Student: How does a binder hold a site where greasy side chains sit among charges and exposed loop backbone? The target is a DUF3293 domain-containing protein from Motilimonas, and the design is an 81-residue minibinder.

Target sequence: MSKLQHSLWLAYQQTYFQWCQSKLHAPRFVIVTAYNPKGIVQPRYANRLAHQRLLRYLRIHRKMFSCLSGMSADGSYTELSVAVACSVREGKYIGWQFKQNAIYWIKDDQLFLESVLMGSGLAHLGLFSARCLAN

Starting binder: SPNSPLTPADRREIEAVMRKVSGNIADTKRALARMKAGDQATTRFVMGDEDASDDEKIAEVERQLAKIERHLRFLEALYAQ

This is the structural model for those sequences.
Amino acid sequence: MSKLQHSLWLAYQQTYFQWCQSKLHAPRFVIVTAYNPKGIVQPRYANRLAHQRLLRYLRIHRKMFSCLSGMSADGSYTELSVAVACSVREGKYIGWQFKQNAIYWIKDDQLFLESVLMGSGLAHLGLFSARCLAN
Amino acid sequence: SPNSPLTPADRREIEAVMRKVSGNIADTKRALARMKAGDQATTRFVMGDEDASDDEKIAEVERQLAKIERHLRFLEALYAQ
């Protein structure tokens, strides 16, 4: 990992979530965003267009998904994201297609951060439910 | 490691990202200036057909600009290490 990548990796470990829609009721799912490819902050319109491309991709491939936000603990950084009922391998492929540095995946409420573009990396972040903010 | 000095490759990577972020700031400032001048095509492109006033749409773009500018300040701080 480069110095910049390591800084982003640490920041990604502090992410909280908030459901925008009904929860996805699956024992395994992946959380992926199309926002800010490679960690480069984009204008709102570019991120909104990228998010719509992700939703179209998921619909064309008939994935079960629900929308949520990923955010920093203080709320200063927010990204529209999607929880997708798919394998970790498929989630990493989607992340790669949308040039995402990393994805999250959940197995039986255990939250993991997995590197996509930053070399090898896996972090266990505890319980996903502990990172979910009330609506 | 967070305590390792920046390599020349680290500096080149951070510089490249700062240039891209600075470009995004400039694009956002240009869009904002057009919106403030009443350019409805720009306002629709940036904000869509949201049921908000032009003043509310301008305020949202100003918040987005501040977010991108905070990211540049973070990169500058990292580069200065």

Tutor: It has to cover the nonpolar patches while giving nearby polar groups a partner or access to water. Here that means the target's first helix, around K3 and L4, its loop from G39 to P43, the helix beginning at R44, and a loop around Y77. All the structures and binding effects we discuss are computed rather than measured, so they may be mistaken.

Student: Each substitution goes into the binder's best design so far, the baseline. What happens with H71P?

Tutor: Predicted affinity is much lower. Both histidine and proline touch the target's V41, but elsewhere binder D10 stops resting against target K3, and binder M47 leaves target R44. Proline lacks the backbone NH that a helix needs, so it probably distorts the third helix and shifts the wider interface.

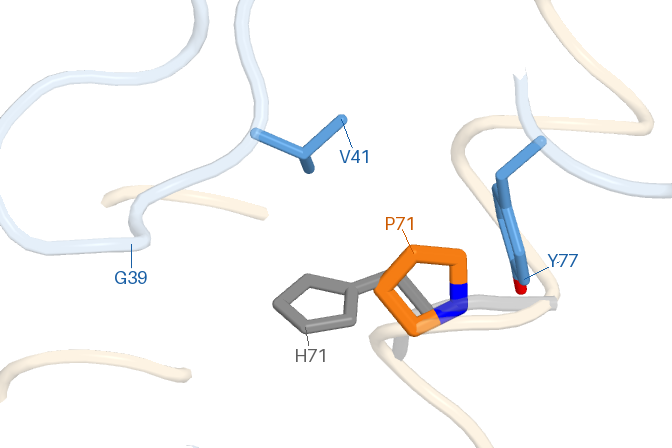
H71P near target G39, V41 and Y77, with the old side chain gray, the new one orange and target residues blue. Each close-up shows one of several predicted models, with close polar atoms joined by dashes; a bond that most other predictions lack is treated as absent in the text.

Student: What about E50Y, in a binder loop?

Tutor: It ranks about the same. The glutamate forms a salt bridge with the target's R44, which tyrosine only grazes. That bridge seems dispensable, perhaps because water competes well for charges on a loop.

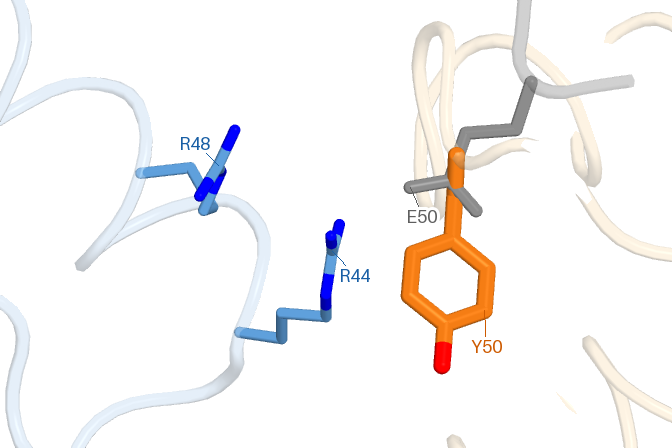
E50Y with target R44 and R48.

Student: And Q64L, in the third helix?

Tutor: This variant ranks far lower. Glutamine lies against the target's R44, while with leucine the binder has no reliable predicted placement, so there are no new contacts to read. A polar amide plausibly suits the surroundings of an arginine and exposed backbone better than a hydrocarbon does.

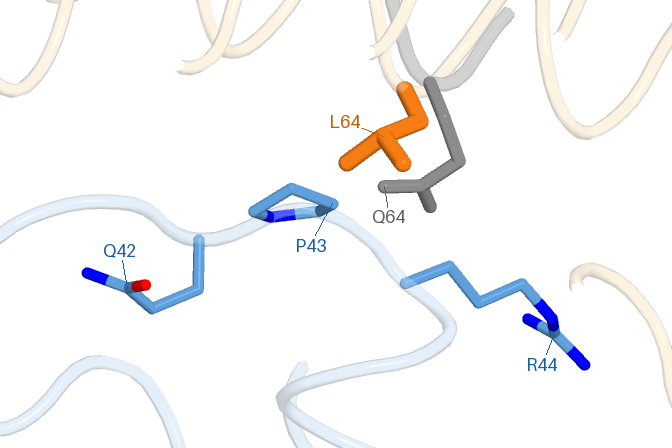
Q64L beside target Q42, P43 and R44.

Student: How does N24R fare, in the first helix?

Tutor: Predicted affinity falls sharply. Asparagine hydrogen-bonds to the backbone of the target's V41 and rests against its P43. With arginine, the binding arrangement becomes uncertain. I suspect the side chain is too long for such a close approach to the loop.

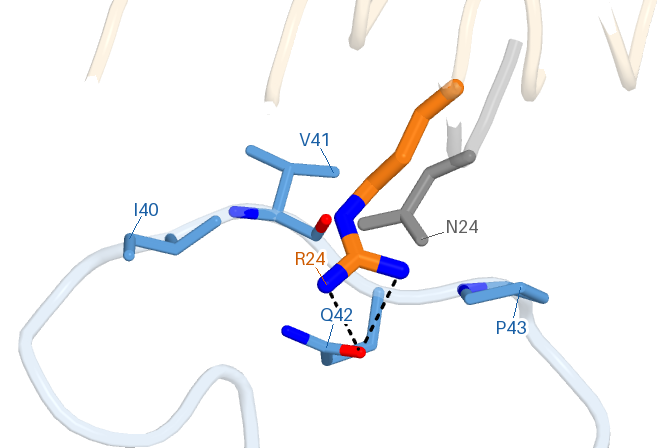
N24R and the target loop from I40 to P43.

Student: What does E60W do?

Tutor: It also ranks much lower. This third-helix glutamate lies along the target's R44 and forms a salt bridge with it, whereas the tryptophan variant yields no trustworthy model of the complex. Either the lost charge or the bulky ring could be responsible, and this variant alone cannot separate them.

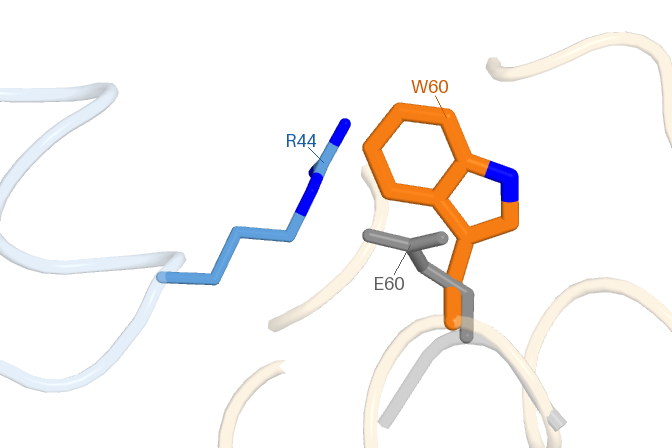
E60W next to target R44.

Student: And K67L, further along that helix?

Tutor: Predicted affinity is higher, and K67L enters the baseline. Lysine only brushes the target's S76 and T78, but leucine settles against its V41 and Y77. Binder F45 also gains a hydrogen bond to target R48 involving the backbone. The likely benefit is that a nonpolar side chain now covers nonpolar surface the lysine left unused.

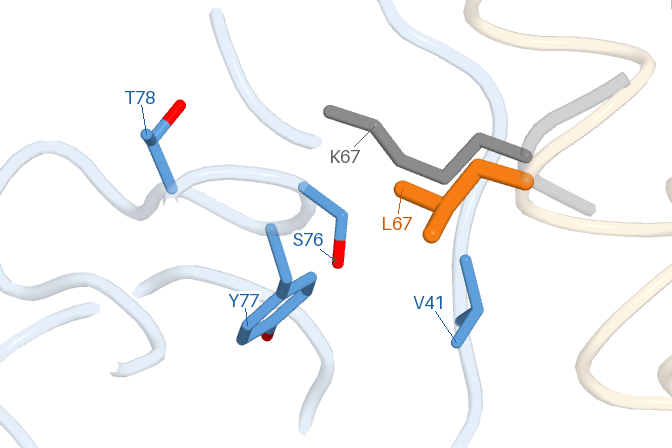
K67L among target V41, S76, Y77 and T78.

Student: On that baseline, what about N24G?

Tutor: The variant ranks far lower. Glycine loses the hydrogen bond to the target's V41 backbone and hardly reaches P43. Binder L67 also leaves V41, and binder E60 no longer lies along target R44. Asparagine may anchor the loop for other contacts, though glycine can also loosen a helix.

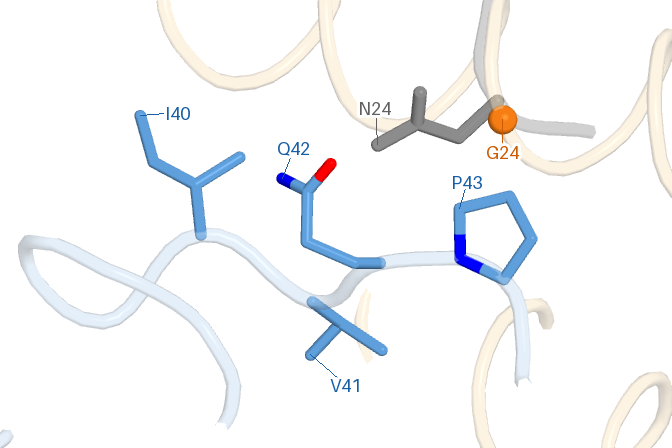
N24G facing target I40, V41, Q42 and P43.

Student: And N24D, which keeps the shape of asparagine?

Tutor: Again, predicted affinity is much lower. Aspartate still touches the target's P43, but the backbone hydrogen bond is gone. Binder K20 trades its contact with target I40 for a hydrogen bond to Q42, while binder V17 and L67 lose target L4 and V41, respectively. Asparagine can donate a hydrogen bond and charged aspartate cannot, so all the variants here fit a need for a short donor.

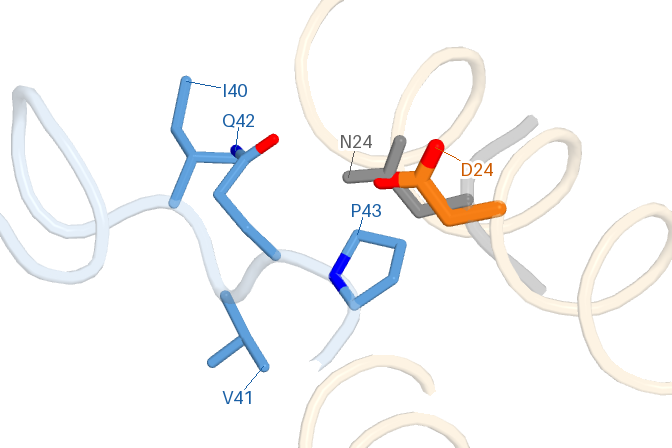
N24D alongside target residues I40 through P43.

Student: Where does L67I come out?

Tutor: Level with the baseline in the ranking, so leucine stays. Isoleucine keeps the contact with the target's Y77 but not with V41. That suggests covering Y77 with a nonpolar group matters more than the exact branching.

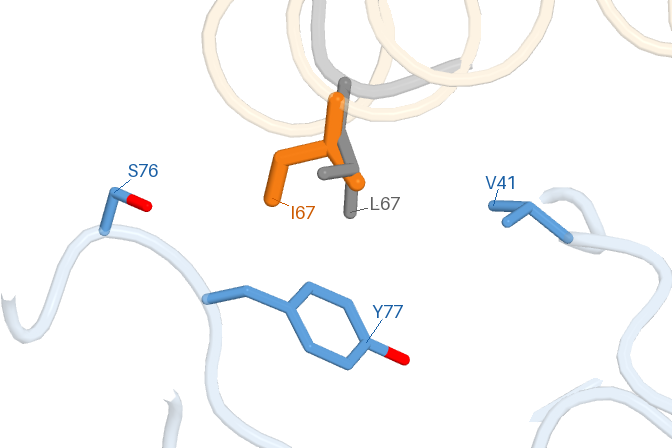
L67I with target V41, S76 and Y77.

Student: What happens with H71F?

Tutor: It ranks higher and is carried forward with K67L. In the baseline, histidine touches the target's V41 and hydrogen-bonds to the G39 backbone. Phenylalanine keeps the V41 contact and gives up that bond. Elsewhere, binder S1 gains a hydrogen bond to target K3, and binder L67 loses V41. The contacts don't clearly explain the gain, but a nonpolar ring may be easier to bury against valine, and unlike proline it leaves the helical backbone intact.

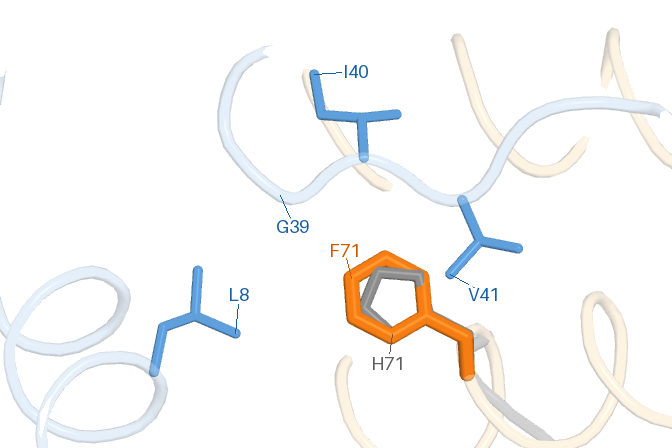
H71F amid target L8, G39, I40 and V41.

Student: And V61E, also in the third helix?

Tutor: Predicted affinity is higher, so V61E joins the baseline too. Valine has no consistent contact with the target, and glutamate only skims its R44. The clearer changes are nearby: binder V46 now meets that arginine, and binder Q64 hydrogen-bonds to the target's Q42 backbone. The added negative charge may help seat this region, although no direct salt bridge appears.

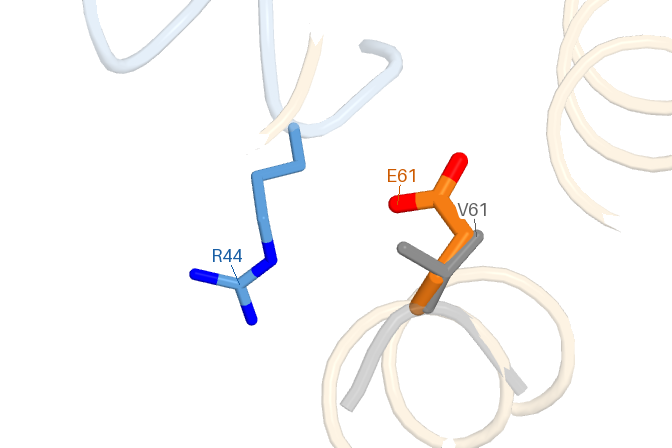
V61E in the vicinity of target R44.

Student: How about F74M?

Tutor: The ranking hardly moves, and phenylalanine stays. Its ring lies against the target's L4 and S7, which methionine touches only lightly. Close aromatic contact seems unnecessary at this spot.

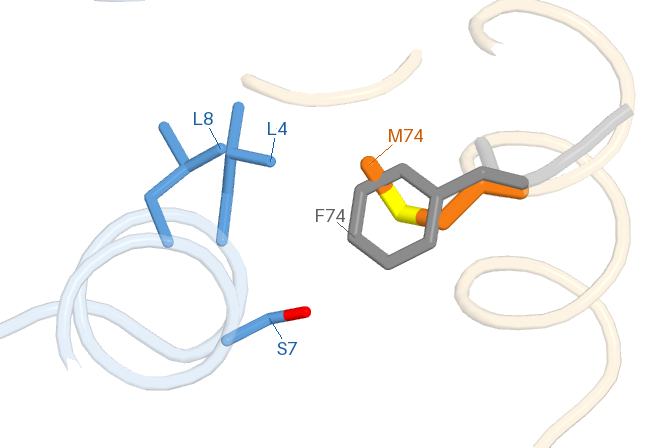
F74M opposite target L4, S7 and L8.

Student: What about its neighbor, with L75S?

Tutor: Predicted affinity is essentially unchanged, so the baseline stands. Leucine touches the target's L4, whereas serine makes no lasting contact, and binder V17 loses L4 as well. Several binder residues surround L4, and the rest may cover it well enough.

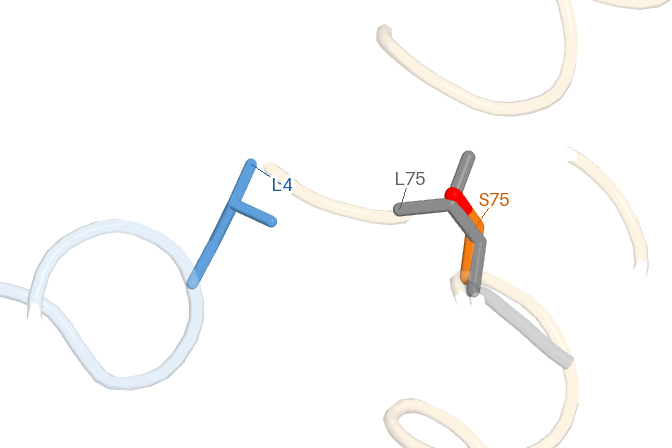
L75S with target L4.

Student: What does E60R do, reversing the charge?

Tutor: It ranks about the same, and glutamate stays. The salt bridge gives way to a positive charge close to the target's R44, yet the new arginine still lies against that residue. So the bridge isn't essential in this baseline, and the tryptophan result may reflect shape more than charge. The comparison is imperfect, because binder E61 is now present and could be compensating.

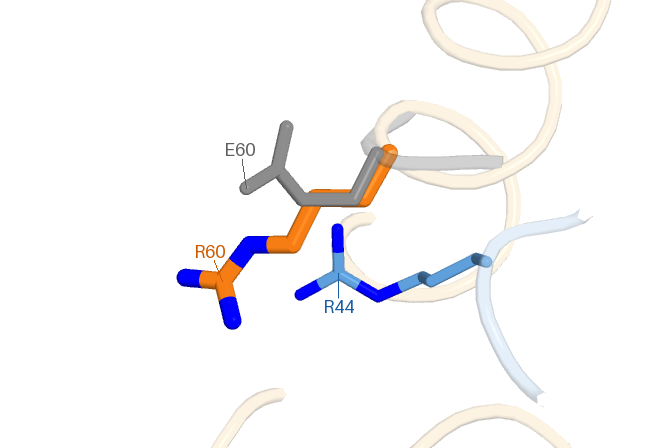
E60R beside target R44.

Student: The binder has its own R44, in its second helix. What about R44D?

Tutor: There is no real change in predicted affinity. Arginine and aspartate each make only glancing contact with the target's R48. Opposite charges might attract here, but they seem too loosely associated to matter.

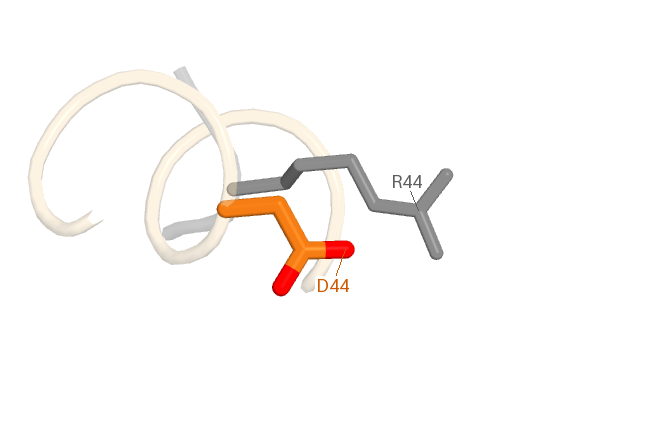
R44D on the binder, with no target residue close enough to be drawn.

Student: And R44I at the same binder position?

Tutor: That ranks alongside the baseline as well, so arginine remains. Isoleucine likewise just brushes the target's R48. Positive, negative and nonpolar side chains all perform similarly, as expected at the fringe of an interface.

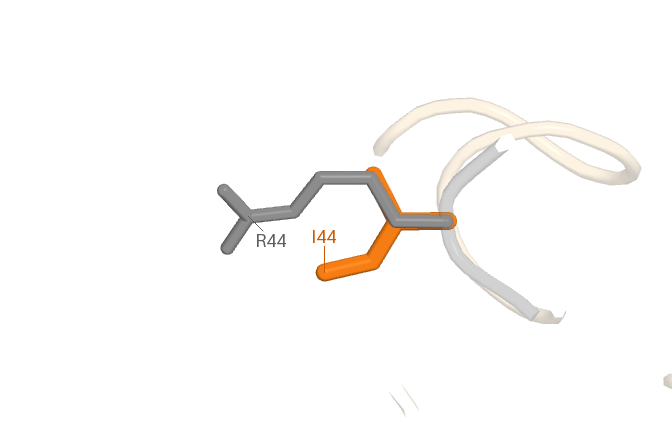
R44I on the binder, with no target residue within drawing range.

Student: How does V46Y fare, in the same helix?

Tutor: Predicted affinity is lower. Valine nestles against the target's R44 and has a hydrogen bond to R48 involving the backbone. Tyrosine loses both and meets the target's Y45 instead, while binder Q64 picks up target P43. The larger ring probably cannot fit where valine does, and the new contacts don't seem to repay the loss.

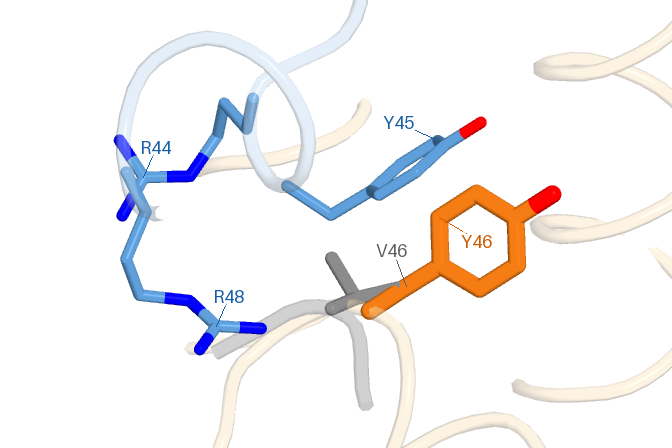
V46Y near target R44, Y45 and R48.

Student: What about R70K, in the third helix?

Tutor: The two rank about equally, and arginine is kept. It forms a salt bridge with the target's D74 and a hydrogen bond with S76, while lysine retains only the bridge. The hydrogen bond appears to add little. Both residues are positive, so the need for that charge remains untested.

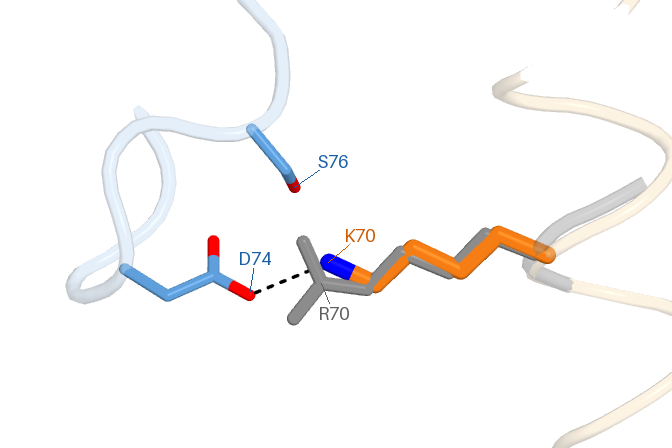
R70K facing target D74 and S76.

Student: And I68L?

Tutor: Predicted affinity stays about where it is, and so isoleucine remains. Both side chains rest against the target's V41, which apparently accepts either shape of a medium-sized nonpolar group.

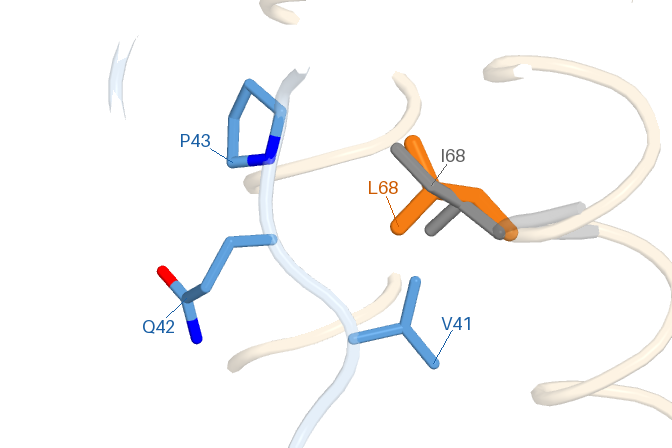
I68L with target V41, Q42 and P43.

Student: Which design comes out best overall?

Tutor: The one carrying K67L, H71F and V61E. It ranks far higher than the starting binder, and its interface is predicted with confidence.

Final binder: SPNSPLTPADRREIEAVMRKVSGNIADTKRALARMKAGDQATTRFVMGDEDASDDEKIAEEERQLALIERFLRFLEALYAQ

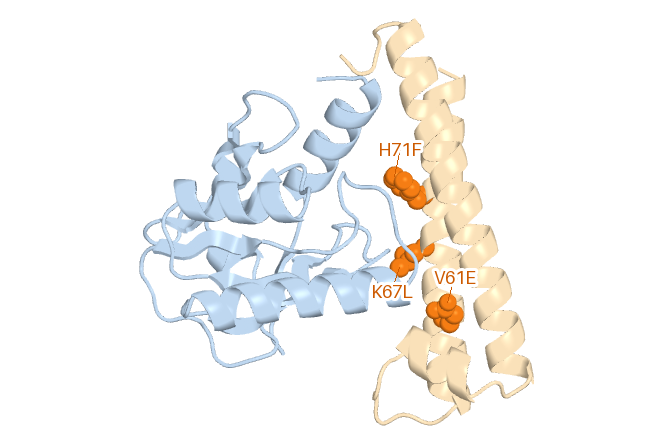
The whole final complex, with the target pale blue, the binder pale orange and side chains that differ from the start as orange spheres.

Student: So what does this target want from a binder?

Tutor: The predictions favor nonpolar cover around the target's I40, V41 and Y77, with leucine or isoleucine at binder positions 67 and 68 and phenylalanine at 71. They also favor amides that hydrogen-bond to that region's exposed loop backbone: binder N24 to target V41, and binder Q64 to target Q42. Around the target's R44, they prefer a compact valine at binder position 46, glutamate at 61, and a flexible side chain of either charge at 60.

Binder positions 44, 50, 74 and 75 tolerate the changes tried, and 70 accepts either positive residue. The binder's opening residues and first helix hold the target's K3 in the models, though no variant tests those contacts directly. What the predictions argue against is replacing N24, putting leucine at 64, placing large aromatic rings at 46 or 60, and interrupting the third helix with proline.